# A nanobody against an Anaerococcus cold-shock domain

The target was a cold-shock DNA-binding domain protein from Anaerococcus, or possibly one domain of it.

Target sequence: MKMEGKVKFFDNKKGFGFIESESGDYFFHYSEIISDKVYKTIENGARVEFDVKDFGRGDTAFNVKKRS

Starting nanobody: DVQLVESGGGLVQPGGSLRLSCAASGFTIGDALTGWFRQAPGKEREFIGAIYGDGGLTFYAVSVKGRFTISRDNSKNTLYLQMNSLRPEDTAVYYCAAAEGPPRFWADMDYWGQGTLVTVSS

Backbone model:
Amino acid sequence: MKMEGKVKFFDNKKGFGFIESESGDYFFHYSEIISDKVYKTIENGARVEFDVKDFGRGDTAFNVKKRS
Amino acid sequence: DVQLVESGGGLVQPGGSLRLSCAASGFTIGDALTGWFRQAPGKEREFIGAIYGDGGLTFYAVSVKGRFTISRDNSKNTLYLQMNSLRPEDTAVYYCAAAEGPPRFWADMDYWGQGTLVTVSS
């Protein structure tokens, strides 16, 4: 399911962050960021689209992609 | 010897309020990702909210946003959950949890408390 939100916070050192959306806040690990770069980062405030899958994992975002 | 001890659970009527505390020892709460989870009978454990970083940035599940408030007191090494406008569906065992490193998923938090029961019933 594709969702939209805004990166509320991303910690470059620890490699995790949260996305703010209408349906609540979603945790994401840096490995879920879709990027061509070796170091996967994303700036605070970036508009993103992402997937939410029910793997028994709750409010976790996957396939986080920056929107233009 | 990390320990998380929840307190403040009890019986409360719908529309009521309750404040939970989570006393931490063995690590500095201000340096960790800490949060609250709950598990209702017959359901999977559910994320409630979390607090992280020097500025105390908070994050909430949609089911509790606007009704629950997470805070911490670093001088007491204690995490709090203020619950307002309680509903029968908020009935659950409430757990605090902490991670020193980033978990891949909420379920992978490093430390868990033993839980405190909140019952919302008339």

The site lay mainly on the target's strands, where Phe9, Phe16, Phe18 and Phe27 formed an aromatic surface among charged residues such as Lys8, Asp11 and Asp25. Target loops contributed Lys14 and Asp59.

All structures and mutation effects came from computational prediction, not measurement. Every mutation was in the nanobody, and numbering runs sequentially along each chain.

## 1. Position 59

Phenylalanine 59, a CDR2 residue lying against target Lys8, Phe9, Phe18 and Asp25, was changed to tyrosine. Predicted affinity held about steady, and the starting design was kept. Tyr59 lost target Phe9, while binder Glu44 and Ala107 reached target Gly56 and Arg57, to no net benefit.

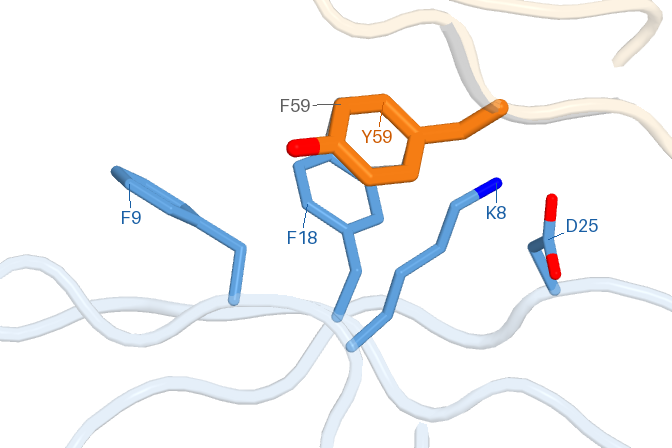
Phenylalanine 59 (gray) to tyrosine (orange), with target Lys8, Phe9, Phe18 and Asp25 (blue). Each close-up shows one of several predicted models, with close polar atoms joined by dashes; the text counts only contacts that most of the models share.

## 2. Positions 33 and 59

This design combined leucine 33 to glutamine with phenylalanine 59 to valine. Leu33, in CDR1, had touched target Phe16 and Phe18. Predicted affinity fell, and both mutations were dropped. No reliable binding arrangement emerged. Reduced hydrophobic cover of the target's rings was a plausible cause, but neither mutation could be blamed alone.

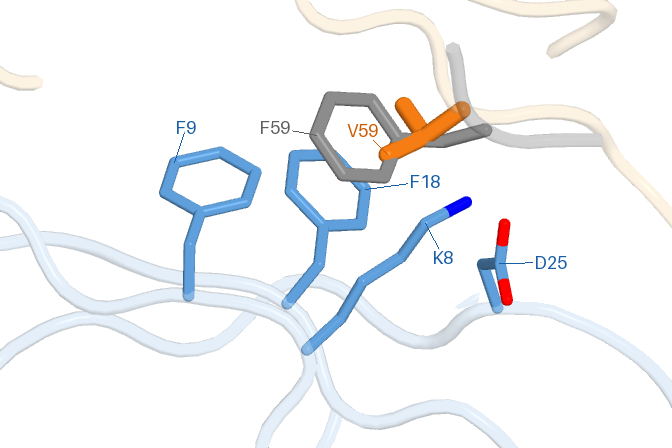
Phenylalanine 59 to valine, with target Lys8, Phe9, Phe18 and Asp25.

## 3. Position 57

Leucine 57 in CDR2, which rested on target Phe9, was changed to phenylalanine. Predicted affinity hardly moved, so leucine stayed. Phe57 met the same partner, and binder Tyr52 picked up target Lys14. Either hydrophobic side chain apparently sufficed.

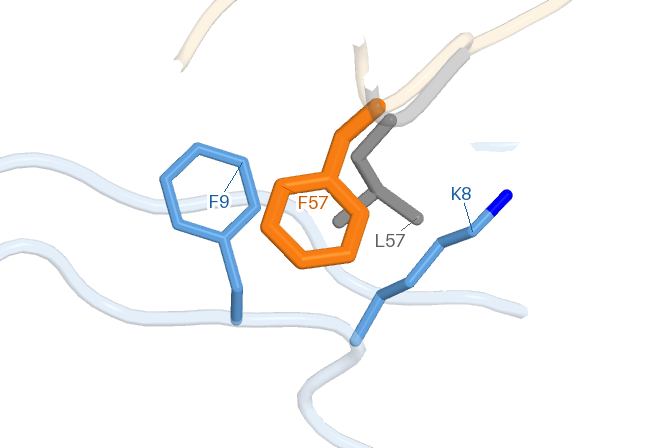
Leucine 57 to phenylalanine, beside target Lys8 and Phe9.

## 4. Position 105

Phenylalanine 105 to glutamine replaced a CDR3 ring that contacted target Arg57 and Phe62. Predicted affinity was essentially unchanged, and the mutation was not kept. Gln105 only grazed target Phe27 and Thr60, suggesting that the ring's contacts had contributed little.

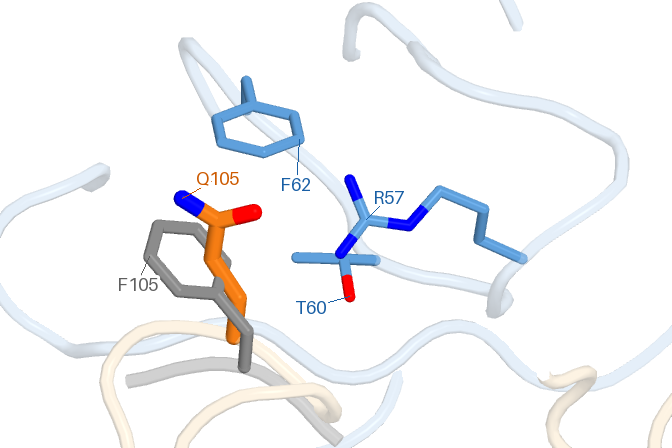
Phenylalanine 105 to glutamine, near target Arg57, Thr60 and Phe62.

## 5. Position 106

Tryptophan 106 in CDR3, which sat against target Phe18, Phe27 and Asp59, was changed to leucine. Predicted affinity rose sharply, making this the best design so far. Leu106 touched the same residues, so the contacts alone did not explain the gain. A smaller, flexible hydrophobic side chain may have fitted more comfortably than the broad indole.

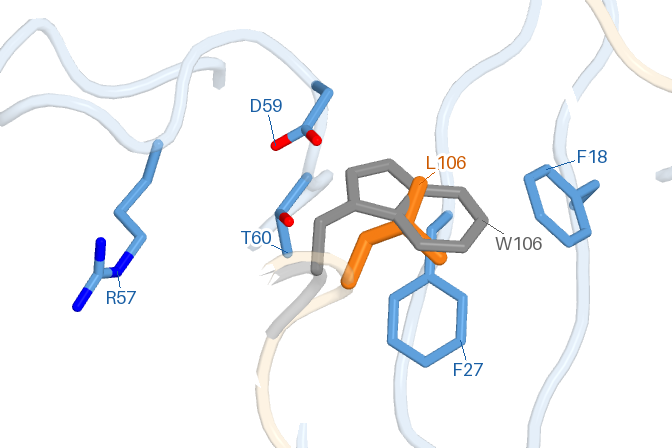
Tryptophan 106 to leucine, with target Phe18, Phe27 and Asp59.

## 6. Positions 52 and 59

On the Leu106 design, tyrosine 52 to aspartate was paired with phenylalanine 59 to valine. Tyr52, in CDR2, had contacted target Phe9 and Phe16 and hydrogen-bonded to target Asp11. Predicted affinity fell steeply, and the pair was discarded.

Asp52 put a negative charge beside target Asp11, and Val59 lost target Phe9 and Asp25. The backbone-to-backbone hydrogen bond between binder Tyr60 and target Asp25 also disappeared. Repulsion and poorer packing may both have contributed.

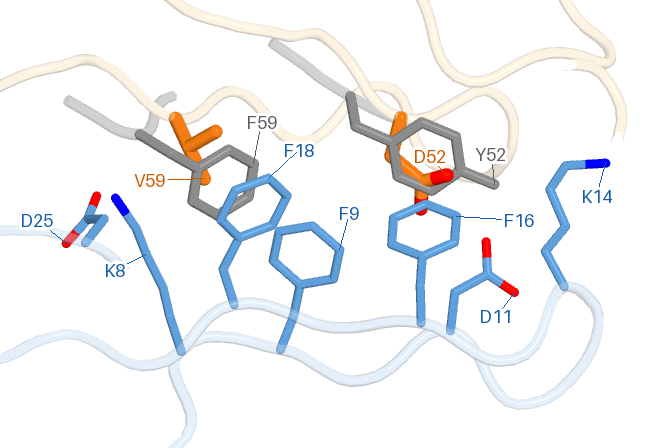
Tyrosine 52 to aspartate and phenylalanine 59 to valine, with target Phe9, Asp11, Phe16, Phe18 and Asp25.

## 7. Position 106

Leucine 106, in contact with target Phe18, Phe27 and Asp59, was changed to tyrosine. A large fall in predicted affinity followed, so leucine remained. Tyr106 kept both target rings but lost Asp59. Like tryptophan, it was probably too bulky or rigid to sit well.

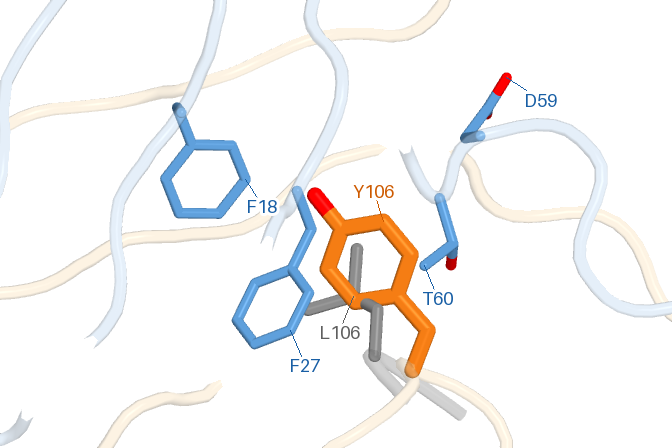
Leucine 106 to tyrosine, with target Phe18, Phe27 and Asp59.

## 8. Position 33

Leucine 33 was changed to phenylalanine. In the best design so far, it touched target Phe16, Phe18 and Phe27. Predicted affinity fell, and leucine was retained. Phe33 no longer reached target Phe27, and binder Asp31 lost its backbone hydrogen bond to target Lys14. The larger side chain may have displaced CDR1.

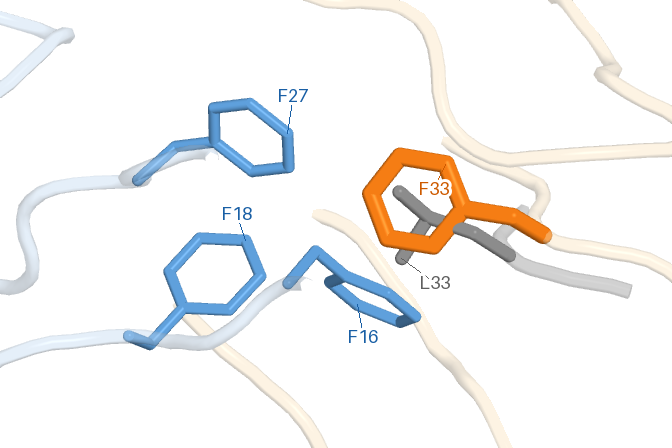
Leucine 33 to phenylalanine, among target Phe16, Phe18 and Phe27.

## 9. Positions 103 and 105

Two CDR3 mutations came together: proline 103 to phenylalanine and phenylalanine 105 to asparagine. The old residues had touched target Phe27 and Phe62, respectively. Predicted affinity rose, and both were carried forward with Leu106.

Phe103 spanned target Phe16 and Phe27, while Asn105 merely brushed the latter. Binder Phe47 met target Phe18 as Leu106 left it, and binder Lys65 hydrogen-bonded to the backbone of target Glu22. Wider coverage from position 103 was a plausible reason, although this design did not separate the mutations.

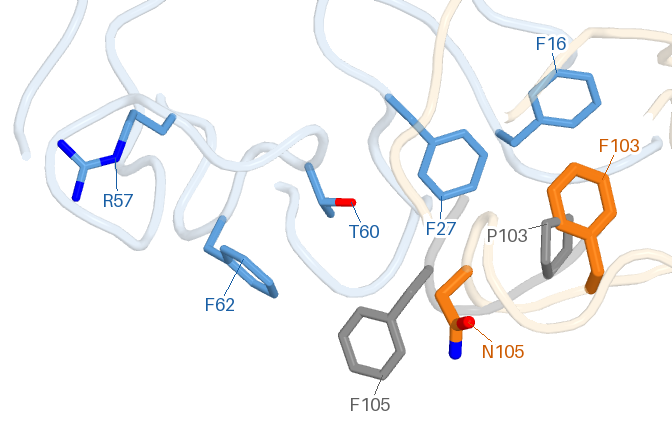
Proline 103 to phenylalanine and phenylalanine 105 to asparagine, with target Phe16, Phe27 and Phe62.

## 10. Position 106

Leucine 106, now against target Phe27 and Asp59, was changed back to tryptophan. Predicted affinity fell far below that of design 9, which stood. Trp106 regained target Phe18, but binder Phe47 lost it, and the hydrogen bonds from binder Asp31 and Lys65 vanished. The indole seemingly made room for itself at the wider interface's expense.

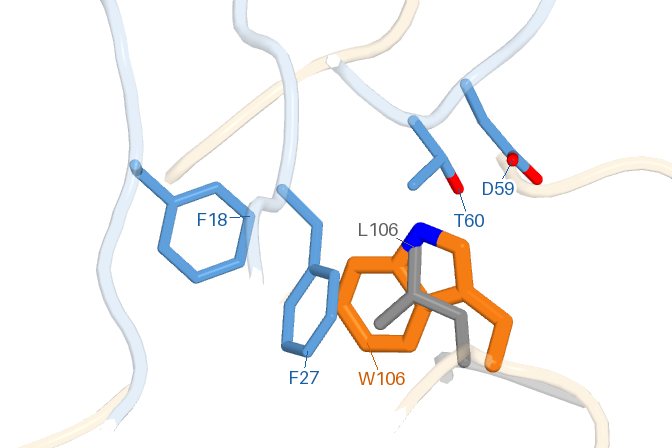
Leucine 106 to tryptophan, with target Phe18, Phe27 and Asp59.

## 11. Position 106

Leucine 106 to proline altered the same contact with target Phe27 and Asp59. Predicted affinity fell heavily, and leucine stayed. Pro106 retained only target Phe27, and binder Lys65 lost its hydrogen bond. Proline probably lacked reach and may have constrained the loop.

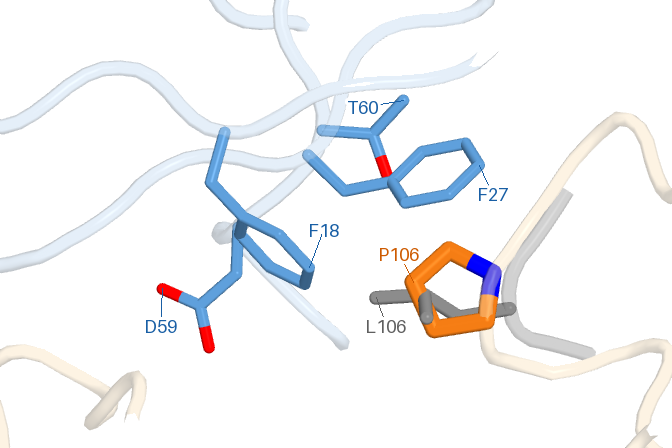
Leucine 106 to proline, near target Phe18, Phe27 and Asp59.

## 12. Position 104

Arginine 104 in CDR3, which leaned on target His29, was changed to serine. Predicted affinity stayed about level, and arginine was kept. Ser104 still touched that histidine, so neither length nor positive charge seemed essential.

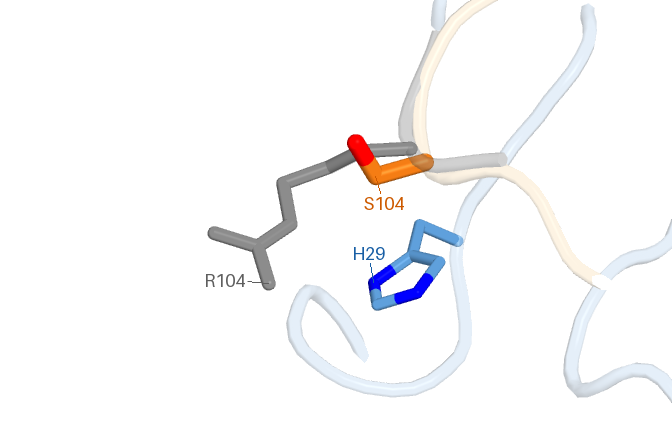
Arginine 104 to serine, beside target His29.

## 13. Position 103

Phenylalanine 103, which bridged target Phe16 and Phe27, was changed to leucine. Predicted affinity rose, and this became the best design so far. Leu103 kept both partners, while target Lys14 gained a hydrogen bond from binder Tyr52 and a contact with binder Pro102. The more compact side chain perhaps let neighboring residues settle closer.

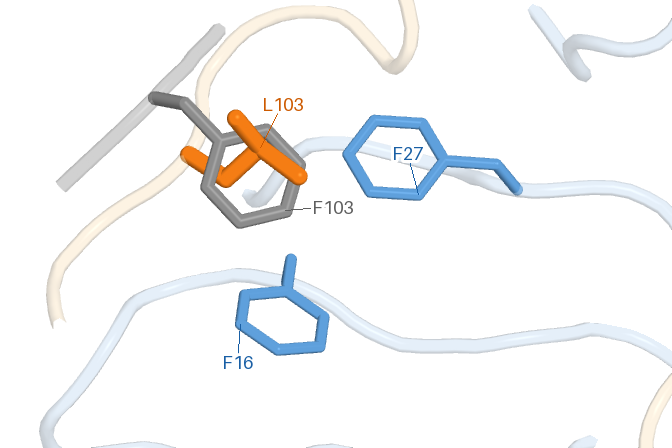
Phenylalanine 103 to leucine, with target Phe16 and Phe27.

## 14. Position 103

Leucine 103, lying across target Phe16 and Phe27, was returned to proline. The fall in predicted affinity was large, so leucine remained. Pro103 touched only target Phe27, and the nanobody shifted, losing hydrogen bonds from its Tyr52 and Lys65. This single mutation showed that position 103 mattered by itself, probably because reaching both rings steadied the binder's orientation.

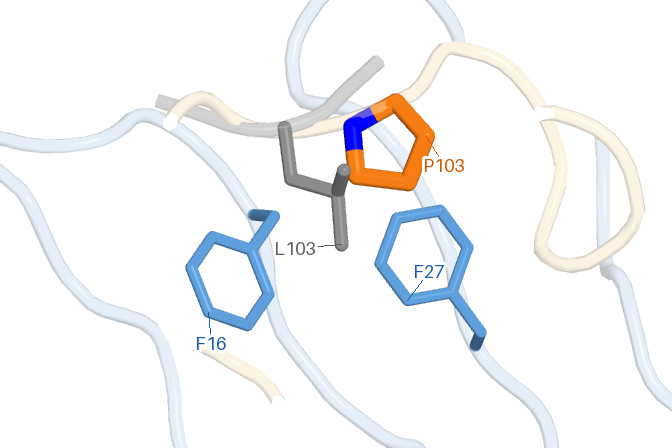
Leucine 103 to proline, with target Phe16 and Phe27.

## 15. Position 59

Phenylalanine 59, still against target Lys8, Phe9, Phe18 and Asp25, was changed to isoleucine. There was little change in predicted affinity, and design 13 stood. Ile59 kept every partner except target Lys8, which binder Leu57 picked up. A sizable hydrophobic side chain appeared sufficient, even without a ring.

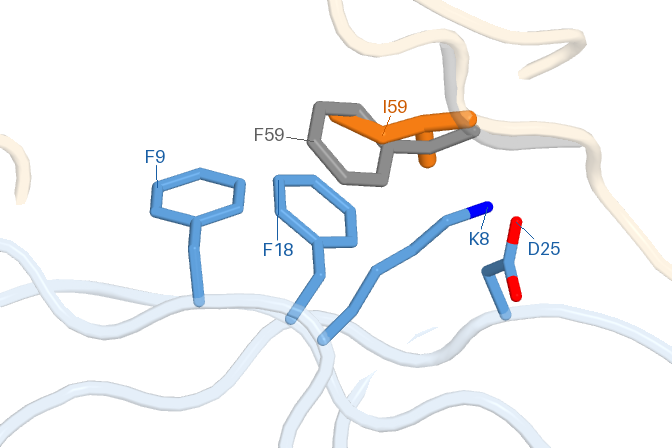
Phenylalanine 59 to isoleucine, with target Lys8, Phe9, Phe18 and Asp25.

## 16. Positions 57 and 106

Leucine 57 to tyrosine was combined with leucine 106 to glutamate. Leu57 had touched target Phe9, and Leu106 target Phe27 and Asp59. Predicted affinity fell sharply, and neither mutation was kept. The complex was too uncertain to assign contacts. A carboxylate beside an aromatic ring and an aspartate was the likelier problem, but its effect was not isolated.

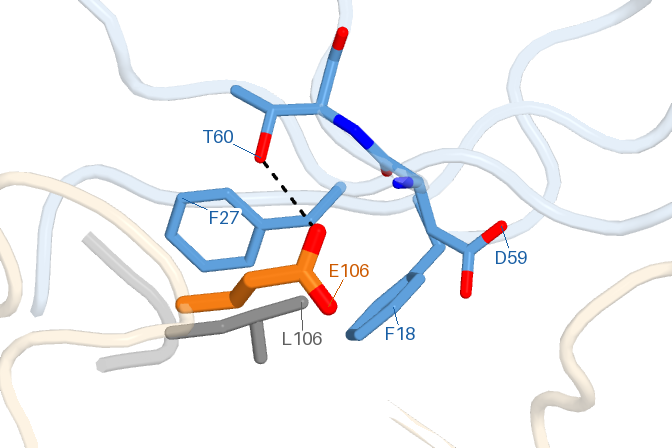
Leucine 106 to glutamate, with target Phe18, Phe27 and Asp59.

## The best design overall

Design 13 ranked highest, with predicted affinity far above the start. It carried proline 103 to leucine, phenylalanine 105 to asparagine and tryptophan 106 to leucine.

Final sequence: DVQLVESGGGLVQPGGSLRLSCAASGFTIGDALTGWFRQAPGKEREFIGAIYGDGGLTFYAVSVKGRFTISRDNSKNTLYLQMNSLRPEDTAVYYCAAAEGPLRNLADMDYWGQGTLVTVSS

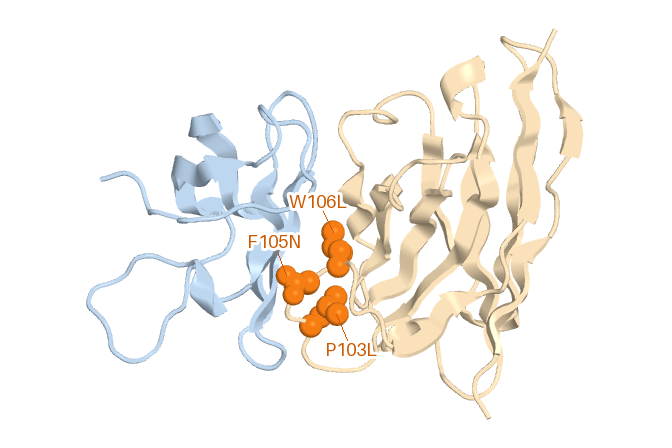
The final complex, with the target pale blue, the nanobody pale orange and the side chains that differ from the start as orange spheres.

## What this target wanted from a binder

The predictions favored well-fitted hydrophobic side chains over the target's phenylalanines. Leucine was the best residue tried at binder positions 33, 103 and 106, outperforming aromatic rings at each.

Binder Tyr52 combined ring packing with hydrogen bonds to target Asp11 and Lys14, though it was never mutated alone. In the framework, Phe47 covered target Phe18, and the Tyr60 backbone paired with target Asp25. Binder position 57 accepted leucine or phenylalanine, and 59 accepted phenylalanine, tyrosine or isoleucine. Positions 104 and 105 tolerated smaller polar residues.

The predictions most clearly disfavored large rings at binder position 106 and proline at 103 or 106. Less certainly, because the evidence came from paired mutations, they argued against glutamine at 33, valine at 59 and acidic side chains facing target Asp11 or Asp59.